Target, a DUF4160 domain-containing protein from Flavobacteriia: MPKIAIYKFLTFFIFAYDALNEPPHLHIVKEKGNRQRSAKIWLETFKVAEKGTLNEKELNQAISLIKKNQIILIDSFNKVKNGQKITTIKLK

Starting design, an antibody Fv with VH and VL each numbered sequentially: VH: EVQLLESGGGLEQPGGSLRLSCVVSGFTYDNGVMNWVRQAPGKGLEWVAIIDVDFGLKYHADSVKGRFTISRDDSKNTLFLQMNNLRAEDTAVYYCTTGDSSYGYPGFDFWGQGTLVTVSS VL: DIVMTQSPLSLPVSPGEPASISCRSTQSAKRGDNNFLDWYLQKPGQSPQLLIYLASNRFSGVPDRFSGSGSGTYFTLKISRVEAEDFGVYYCVQGSQVPPTFGQGTKLEIK

Predicted starting complex, target first:
Amino acid sequence: MPKIAIYKFLTFFIFAYDALNEPPHLHIVKEKGNRQRSAKIWLETFKVAEKGTLNEKELNQAISLIKKNQIILIDSFNKVKNGQKITTIKLK
Amino acid sequence: EVQLLESGGGLEQPGGSLRLSCVVSGFTYDNGVMNWVRQAPGKGLEWVAIIDVDFGLKYHADSVKGRFTISRDDSKNTLFLQMNNLRAEDTAVYYCTTGDSSYGYPGFDFWGQGTLVTVSS
Amino acid sequence: DIVMTQSPLSLPVSPGEPASISCRSTQSAKRGDNNFLDWYLQKPGQSPQLLIYLASNRFSGVPDRFSGSGSGTYFTLKISRVEAEDFGVYYCVQGSQVPPTFGQGTKLEIK
């Protein structure tokens, strides 16, 4: 399940089994390990499907980063959907 | 070397419960996944469930949804399958597997020896 | 679900002979430029082991007598010269869609 972007403690990733049947989206966690539940945000609408363990400030920061980088994040989602290897992006 | 050791199989009645475990060592994939795959006696292979190592996202086969739950213990590198409301058709050898999902592709790269679950009256 | 159909179901061969096993899928296993089709061998009394991933790539440690080919809905595993350790049941698996699904198996057995 590839990591597509990082920003400080936030990791943005795609679960490929979800990607095949859903509109473009990302999962976001604030640290590694399965003690976390990921947030899920739609890349086209910026709506929050799941908050996971992110608080409101962290969710707003994730939404802001997604809005700023929408085109490249959707491109990365489509690459993973198409079985292509991707390089993790450091967001600014 | 990757090593996987399943345990917790046995004989159970329909409607009963079992908890399978798989201890994993030597596995170092950055985009690692763990699966349960089962094989009914004399039959082929059927995927049961997957969990990703880093983030804990889970997916279950429709045949087991609502009855089985895959999970992991981070601190012990142990994979679990909680099996509730067992049915005769759940009778199988259950394998745990690990793999690399770097291409967005779940893999079954390494397999344990399997643990037998028998469900009969 | 994508149904994987293998042929033949049983393949008797003598050591030293070639072998060929086919796998068809009800929907394409291709996603972009890659075919998400793997081959596994289950030797008698053992768990399955990966041979070929992404249709044509040999997994680490797999001898070069094994080769995979095909695209879309039809795939072939070939063994150029069968060895004693090659006998067992071969499975194809698609990973292009959830759930991943296995073929019913091809038993490679001594003639």
């Amino acid at each position: 399940m590839p990591k597509i972007a990082i920003y400080k403690f936030l990791t943005f990733f795609i679960f490929a089994y979800d990607a095949l049947n859903e509109p473009p989206h990302l999962h976001i966690v604030k640290e590694k390990g399965n003690r976390q539940r990921s947030a899920k945000i739609w890349l086209e609408t910026f709506k929050v499907a799941e908050k996971g363990t992110l608080n409101e400030k962290e969710l707003n920061q994730a939404i802001s980063l997604i809005k700023k980088n929408q085109i490249i994040l959707i491109d990365s989602f489509n690459k993973v959907k198409n079985g292509q290897k991707i390089t993790t992006i450091k967001l600014k | 070397e990757v090593q996987l050791l399943e345990s917790g199989g046995g004989l159970e009645q329909p409607g009963g419960s079992l908890r399978l475990s798989c201890v994993v060592s030597g596995f170092t994939y950055d985009n690692g996944v763990m699966n349960w795959v089962r094989q009914a006696p004399g039959k082929g292979l059927e995927w049961v469930a997957i969990i990703d190592v880093d983030f804990g996202l889970k997916y279950h086969a429709d045949s087991v949804k609502g009855r089985f739950t895959i999970s992991r213990d981070d601190s012990k590198n142990t994979l679990f399958l909680q099996m509730n409301n067992l049915r005769a058709e759940d009778t199988a050898v259950y394998y745990c597997t690990t793999g690399d999902s770097s291409y967005g592709y779940p893999g079954f790269d390494f397999w344990g020896q399997g643990t037998l679950v028998t469900v009969s009256s | 679900d994508i149904v994987m159909t293998q042929s033949p179901l049983s393949l008797p061969v003598s050591p030293g002979e070639p072998a060929s096993i086919s796998c068809r899928s009800t929907q394409s296993a291709k996603r972009g430029d890659n075919n998400f089709l793997d081959w596994y061998l289950q030797k008698p009394g053992q768990s399955p082991q990966l041979l070929i991933y992404l249709a044509s790539n040999r997994f680490s440690g797999v001898p070069d007598r094994f080769s995979g080919s095909g695209s879309g809905t039809y795939f072939t595993l070939k063994i150029s010269r069968v060895e004693a350790e090659d006998f067992g049941v071969y499975y194809c698996v698609q990973g292009s869609q959830v759930p991943p699904t296995f073929g019913q198996g091809t038993k490679l057995e001594i003639k």

The structures and binding changes described here are a computational model's predictions, not observations.

### Trial 1: VH D54S

The first substitution replaced an acidic residue in CDR-H2 with a small neutral one. D54 shared a backbone-to-backbone hydrogen bond with target G33, close to the target's basic K3. Predicted binding was weaker with serine, so D54 stayed. The model could not place S54 reliably, which limits any explanation; losing a negative charge near K3 may have contributed.

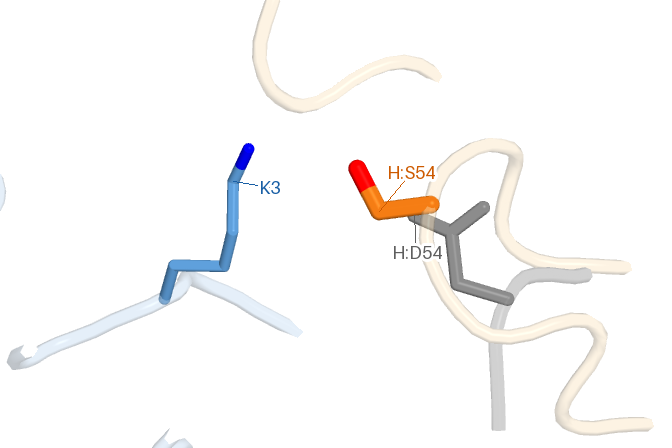
Close-up of VH D54S, with the old side chain in gray, the new one in orange and the target's K3 in blue. Dashes in these pictures mark polar contacts in a single prediction; a bond that most other predictions lack is treated as absent in the text.

### Trial 2: VH L57K

L57, also in CDR-H2, packed against target F13, F15 and H27. The substitution put a long, positively charged side chain there. Predicted binding was about the same, and the starting design remained the reference. K57 kept only the packing on F15. Elsewhere, VH D30 gained a salt bridge with target K3, while VH I50 lost its packing on target Y17. Such gains and losses may have roughly cancelled.

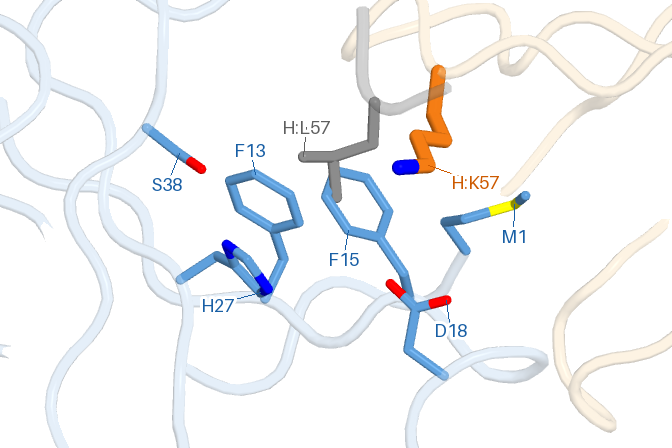
Close-up of VH L57K with target M1, F13, F15, D18, H27 and S38.

### Trial 3: VH L57I/G107K and VL D33T

This design exchanged L57 for another aliphatic residue, isoleucine. It also placed lysine at VH 107 in CDR-H3, where glycine had no lasting target contact, and threonine at VL 33 in CDR-L1, where aspartate only grazed target N82. The modelled interface improved, and all three substitutions were carried forward. I57 packed on F13 alone, and neither K107 nor T33 made a lasting contact. The backbone of VH D30 gained a hydrogen bond to target K3, but VH D74 lost its contacts with target N34. These changes do not clearly explain the gain, nor show which substitution mattered.

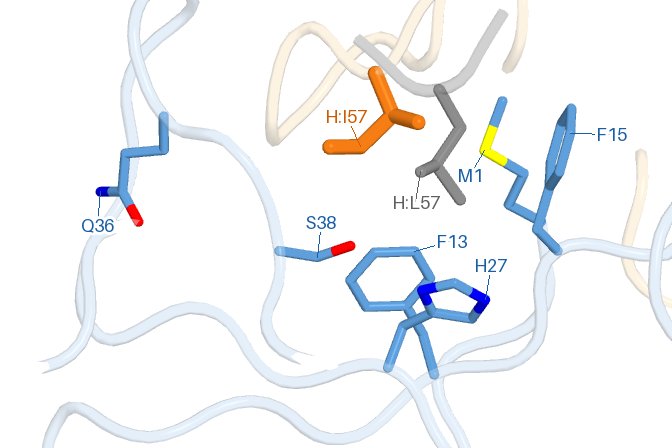
Close-up of VH L57I with target M1, F13, F15, H27, Q36 and S38.

### Trial 4: VH S101Y/P106I

Both substitutions fell in CDR-H3. The side chain of S101 hydrogen-bonded to the backbone of target M1, and P106 packed on target Y17. Predicted binding was stronger again, and both changes were kept. Y101 packed on target M1 and P2; I106 still packed on Y17 and added a hydrogen bond to it through its own backbone. VH S102 also gained a backbone-to-backbone hydrogen bond with target I86. A plausible reason is that tyrosine covers more nonpolar surface than serine, though the pair was not separated here.

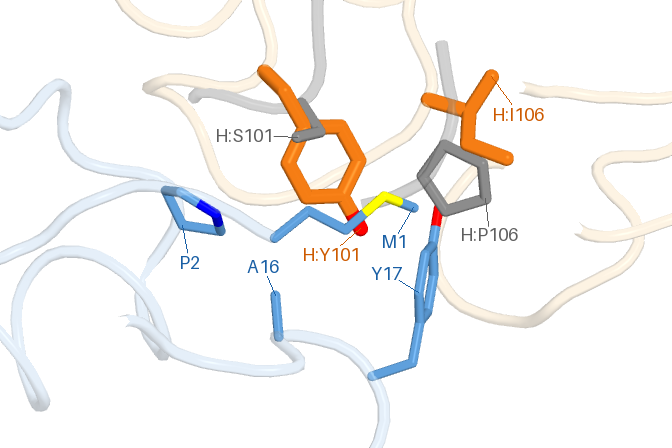
Close-up of VH S101Y and P106I with target M1, P2, A16 and Y17.

### Trial 5: VH I57F

Position 57 changed once more, this time from a branched aliphatic residue to an aromatic one. I57 packed on target F13 and F15. The modelled interface improved, and F57 joined the best design so far. The phenylalanine held both of those contacts and added target M1 and R35. Its larger nonpolar surface probably suits this patch, where the target presents two phenylalanines of its own.

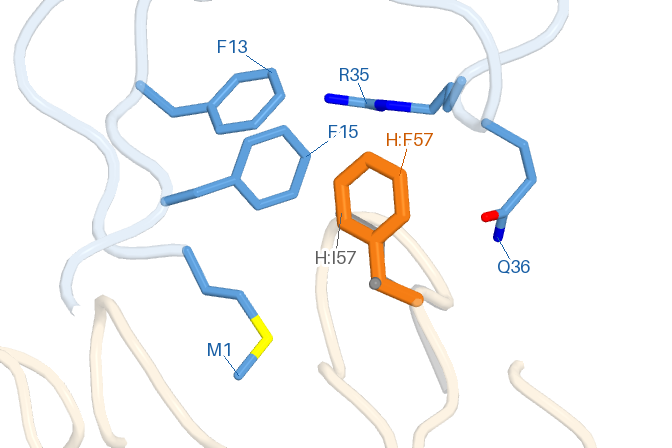
Close-up of VH I57F with target M1, F13, F15, R35 and Q36.

### Trial 6: VH N31P/Y101I

N31, in CDR-H1, packed on target P2 and K3, and its side chain hydrogen-bonded to the backbone of K3. Y101 by now packed on target M1, P2, A16 and Y17. Proline and isoleucine replaced them. Predicted binding was weaker, and neither substitution was kept. P31 made no lasting contact, while I101 held M1 and P2 but lost A16 and Y17. VH D30 also lost its hydrogen bonds to K3 and T88. Proline's side chain cannot hydrogen-bond as asparagine's does, a likely part of the loss, but the two effects cannot be divided.

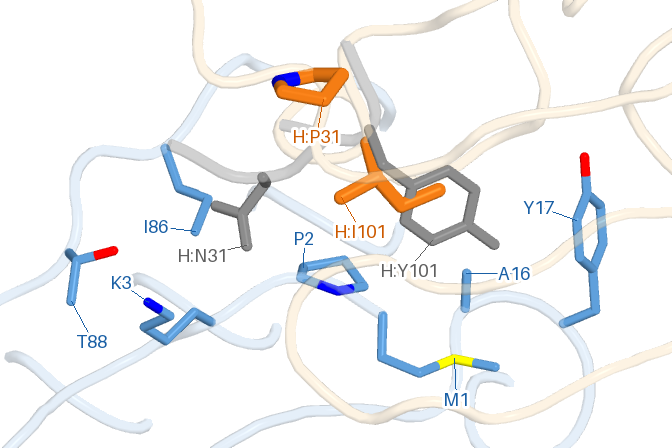
Close-up of VH Y101I and N31P with target M1, P2, K3, A16, Y17, I86 and T88.

### Trial 7: VH S102W and VL G95L

Here two small residues gave way to large nonpolar ones. VH S102 packed on target K85 and shared a backbone-to-backbone hydrogen bond with I86; VL G95, in CDR-L3, hydrogen-bonded to target Y17 through its backbone. Predicted binding was far weaker, and the earlier residues were retained. W102 still packed on K85, but the bond with I86 was gone, and L95 made no lasting contact. VH D30 lost its bonds to K3 and T88 as well. Added bulk may have disturbed the close backbone contacts, though neither substitution can be singled out.

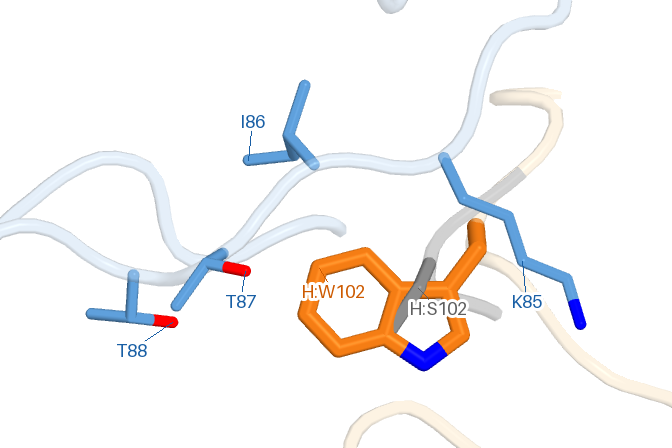
Close-up of VH S102W with target K85, I86, T87 and T88.

### Trial 8: VL N34L

The side chain of N34, in CDR-L1, hydrogen-bonded to the backbone of target N82. Leucine has a similar size but no polar group. The modelled interface deteriorated greatly, so N34 remained. L34 packed on target G83 instead. The likely reason is that a nonpolar side chain could not replace the lost hydrogen bond.

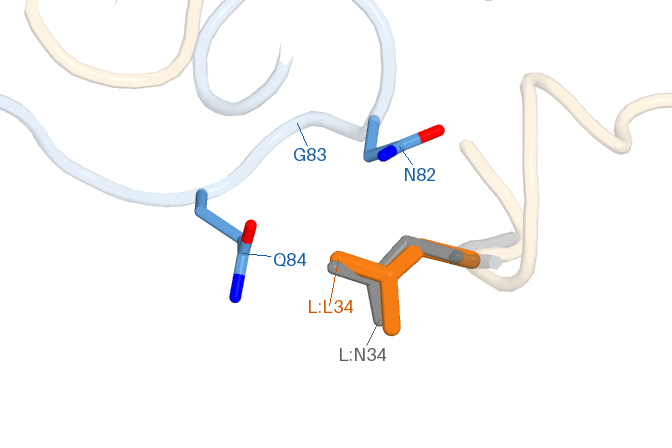
Close-up of VL N34L with target N82, G83 and Q84.

### Trial 9: VH F55I/Y103P/Y105A

Three aromatic residues were replaced together. F55 packed on target K3, T11, F13 and V29; Y103 packed on K85; Y105 only grazed Y17. Predicted binding fell far below that of the best design so far, which stood unchanged. I55 kept T11 and F13 and gained M1, but lost K3 and V29. P103 had only slight contacts, and A105 still grazed Y17. Loss of aromatic surface is a reasonable inference for the group, not for any one member.

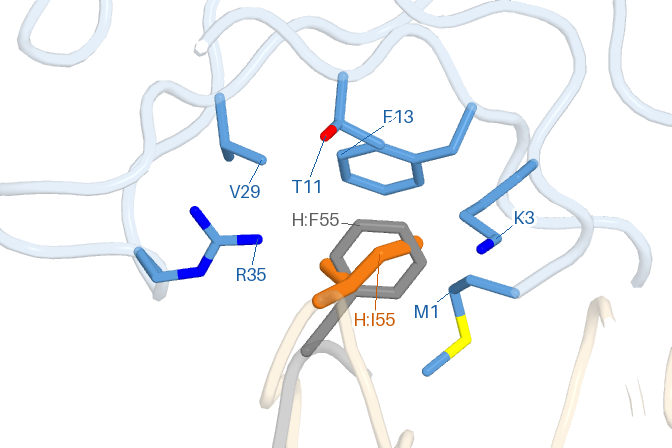
Close-up of VH F55I with target M1, K3, T11, F13, V29 and R35.

### Trial 10: VH Y101S

This single substitution returned position 101 to the serine of the starting design, removing the tyrosine that packed on target M1, P2, A16 and Y17. Predicted binding was weaker, and Y101 was kept. S101 recovered the side-chain hydrogen bond to the backbone of M1 but packed on that residue alone. The hydrogen bond probably did not make up for the lost nonpolar contact.

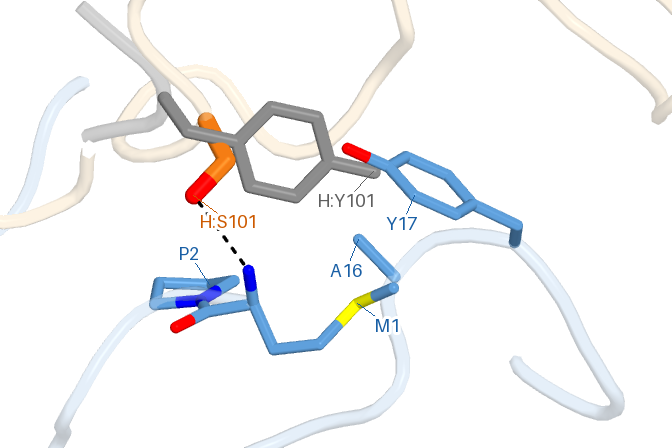
Close-up of VH Y101S with target M1, P2, A16 and Y17.

### Trial 11: VL G95D

G95 was tested by itself, with aspartate in place of the glycine whose backbone hydrogen-bonded to target Y17. The result was a much weaker predicted interface, and glycine stayed. D95 did hydrogen-bond to Y17 and pack on it, yet the backbone bond from G95 was lost, as was the one from VH I106 to the same residue. The site may have little room for an added, charged side chain.

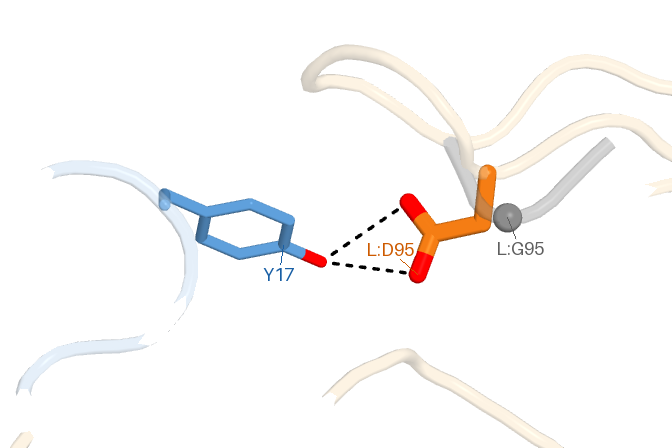
Close-up of VL G95D with target Y17.

### Trial 12: VH D54L/Y59F/Y101S

In the best design so far, D54 packed on target K3 and formed a salt bridge with it, Y59 grazed F15, and Y101 packed on M1, P2, A16 and Y17. All three were replaced. Predicted binding was far weaker, and none was adopted. L54 still packed on K3, F59 packed on M1, and S101 only brushed M1 and P2. Y101S had been unfavorable alone; leucine's inability to form the salt bridge may have added to the loss, but Y59F was not separated from it.

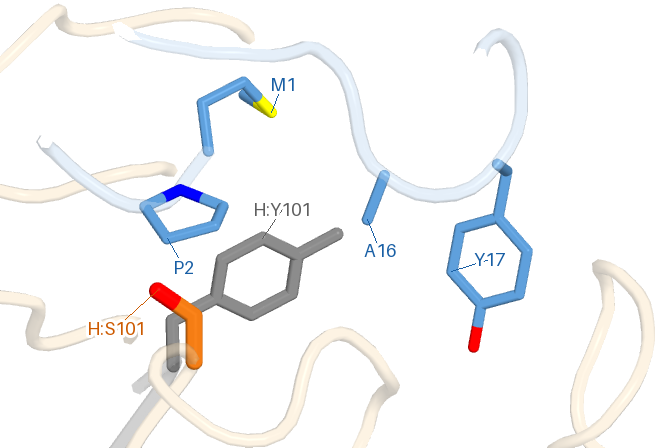
Close-up of VH Y101S with target M1, P2, A16 and Y17.

### Trial 13: VH G56N/S102E

G56, in CDR-H2, had no lasting target contact, whereas S102 packed on target K85 and paired backbone to backbone with I86. Asparagine and glutamate took their places. The modelled interface deteriorated severely, and both were dropped. N56 packed on target N34 and hydrogen-bonded to its backbone, and E102 formed a salt bridge with K85. Even so, the bond with I86 disappeared, which may have outweighed the matched charges.

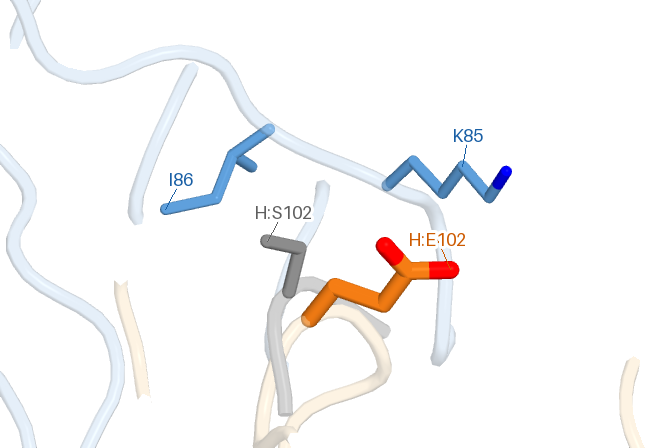
Close-up of VH S102E with target K85 and I86.

### Trial 14: VH N31F and VL R31S

Both chains changed at position 31. VH N31 packed on target P2 and K3 and hydrogen-bonded to the backbone of K3. VL R31 packed on L20, and its side chain hydrogen-bonded to the backbones of V80 and K81. Predicted binding was far weaker, and both originals stayed. Neither new side chain could be placed reliably. Serine is much shorter than arginine and probably could not span the same contacts, but the share owed to each chain is unknown.

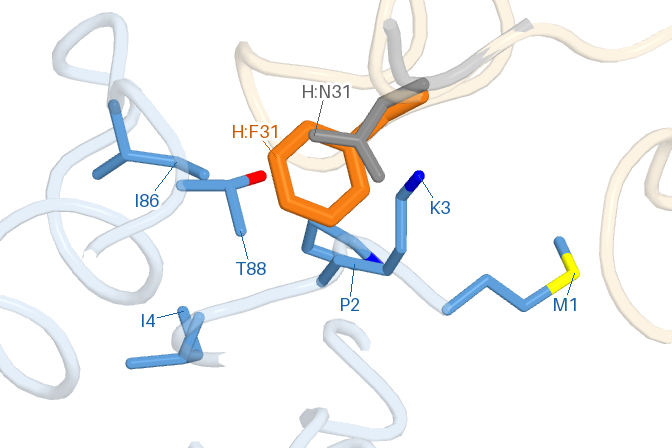
Close-up of VH N31F, laid onto the earlier design's pose, with target M1, P2, K3, I4, I86 and T88.

### Trial 15: VH Y105H

Y105, in CDR-H3, only grazed target Y17. Histidine is a smaller, more polar aromatic residue. Predicted binding was far weaker, and tyrosine was retained. H105 made no lasting contact. Hydrogen bonds were also lost from VH I106 to Y17 and from VL R31 to V80 and K81. So slight a direct contact does not explain so large an effect; the cause may be indirect.

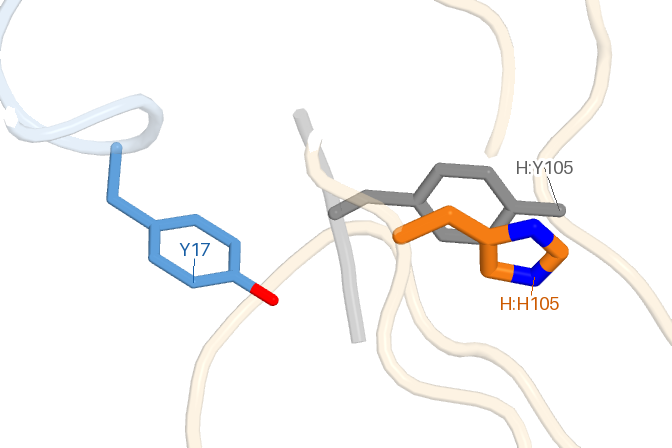
Close-up of VH Y105H with target Y17.

### The best design

The best design overall was the one from trial 5, carrying VH L57F/S101Y/P106I/G107K and VL D33T relative to the start. Its predicted binding was far stronger than the starting design's, although the model was only moderately confident in its interface.

Final design: VH: EVQLLESGGGLEQPGGSLRLSCVVSGFTYDNGVMNWVRQAPGKGLEWVAIIDVDFGFKYHADSVKGRFTISRDDSKNTLFLQMNNLRAEDTAVYYCTTGDYSYGYIKFDFWGQGTLVTVSS VL: DIVMTQSPLSLPVSPGEPASISCRSTQSAKRGTNNFLDWYLQKPGQSPQLLIYLASNRFSGVPDRFSGSGSGTYFTLKISRVEAEDFGVYYCVQGSQVPPTFGQGTKLEIK

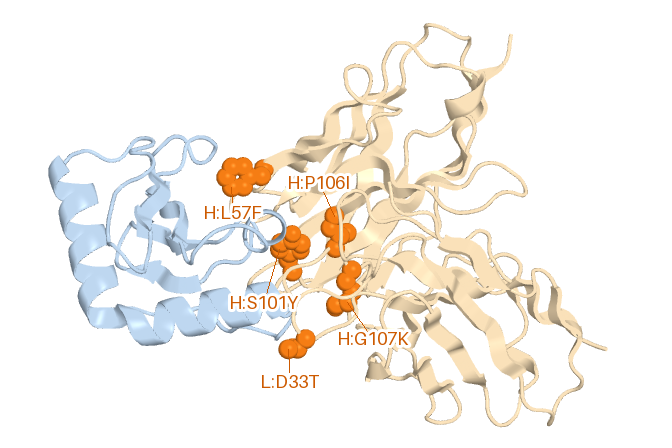
The whole final complex, with the target in pale blue, the binder in pale orange and the side chains that differ from the start as orange spheres.

### What this target wants from a binder

The predictions favor a broad nonpolar side chain at VH 57, facing target F13 and F15: phenylalanine did best, while lysine merely matched leucine. They also favor tyrosine at VH 101, over target M1, P2, A16 and Y17, where serine alone was weaker. F55 looks useful beside them, but was tested only in a group.

Around target K3, an acid at VH 54 is favored. VH D30 contacts K3 too, but was never varied. Polar side chains that reach the target's backbone also matter: VL N34 has clear support, while VH N31 and VL R31 were changed only alongside other residues.

Glycine is favored at VL 95, and serine at VH 102 more tentatively. The predictions advise against adding bulk or charge at these places, even when it brings a new contact, and against replacing VH Y105 with histidine, for reasons the contacts leave open.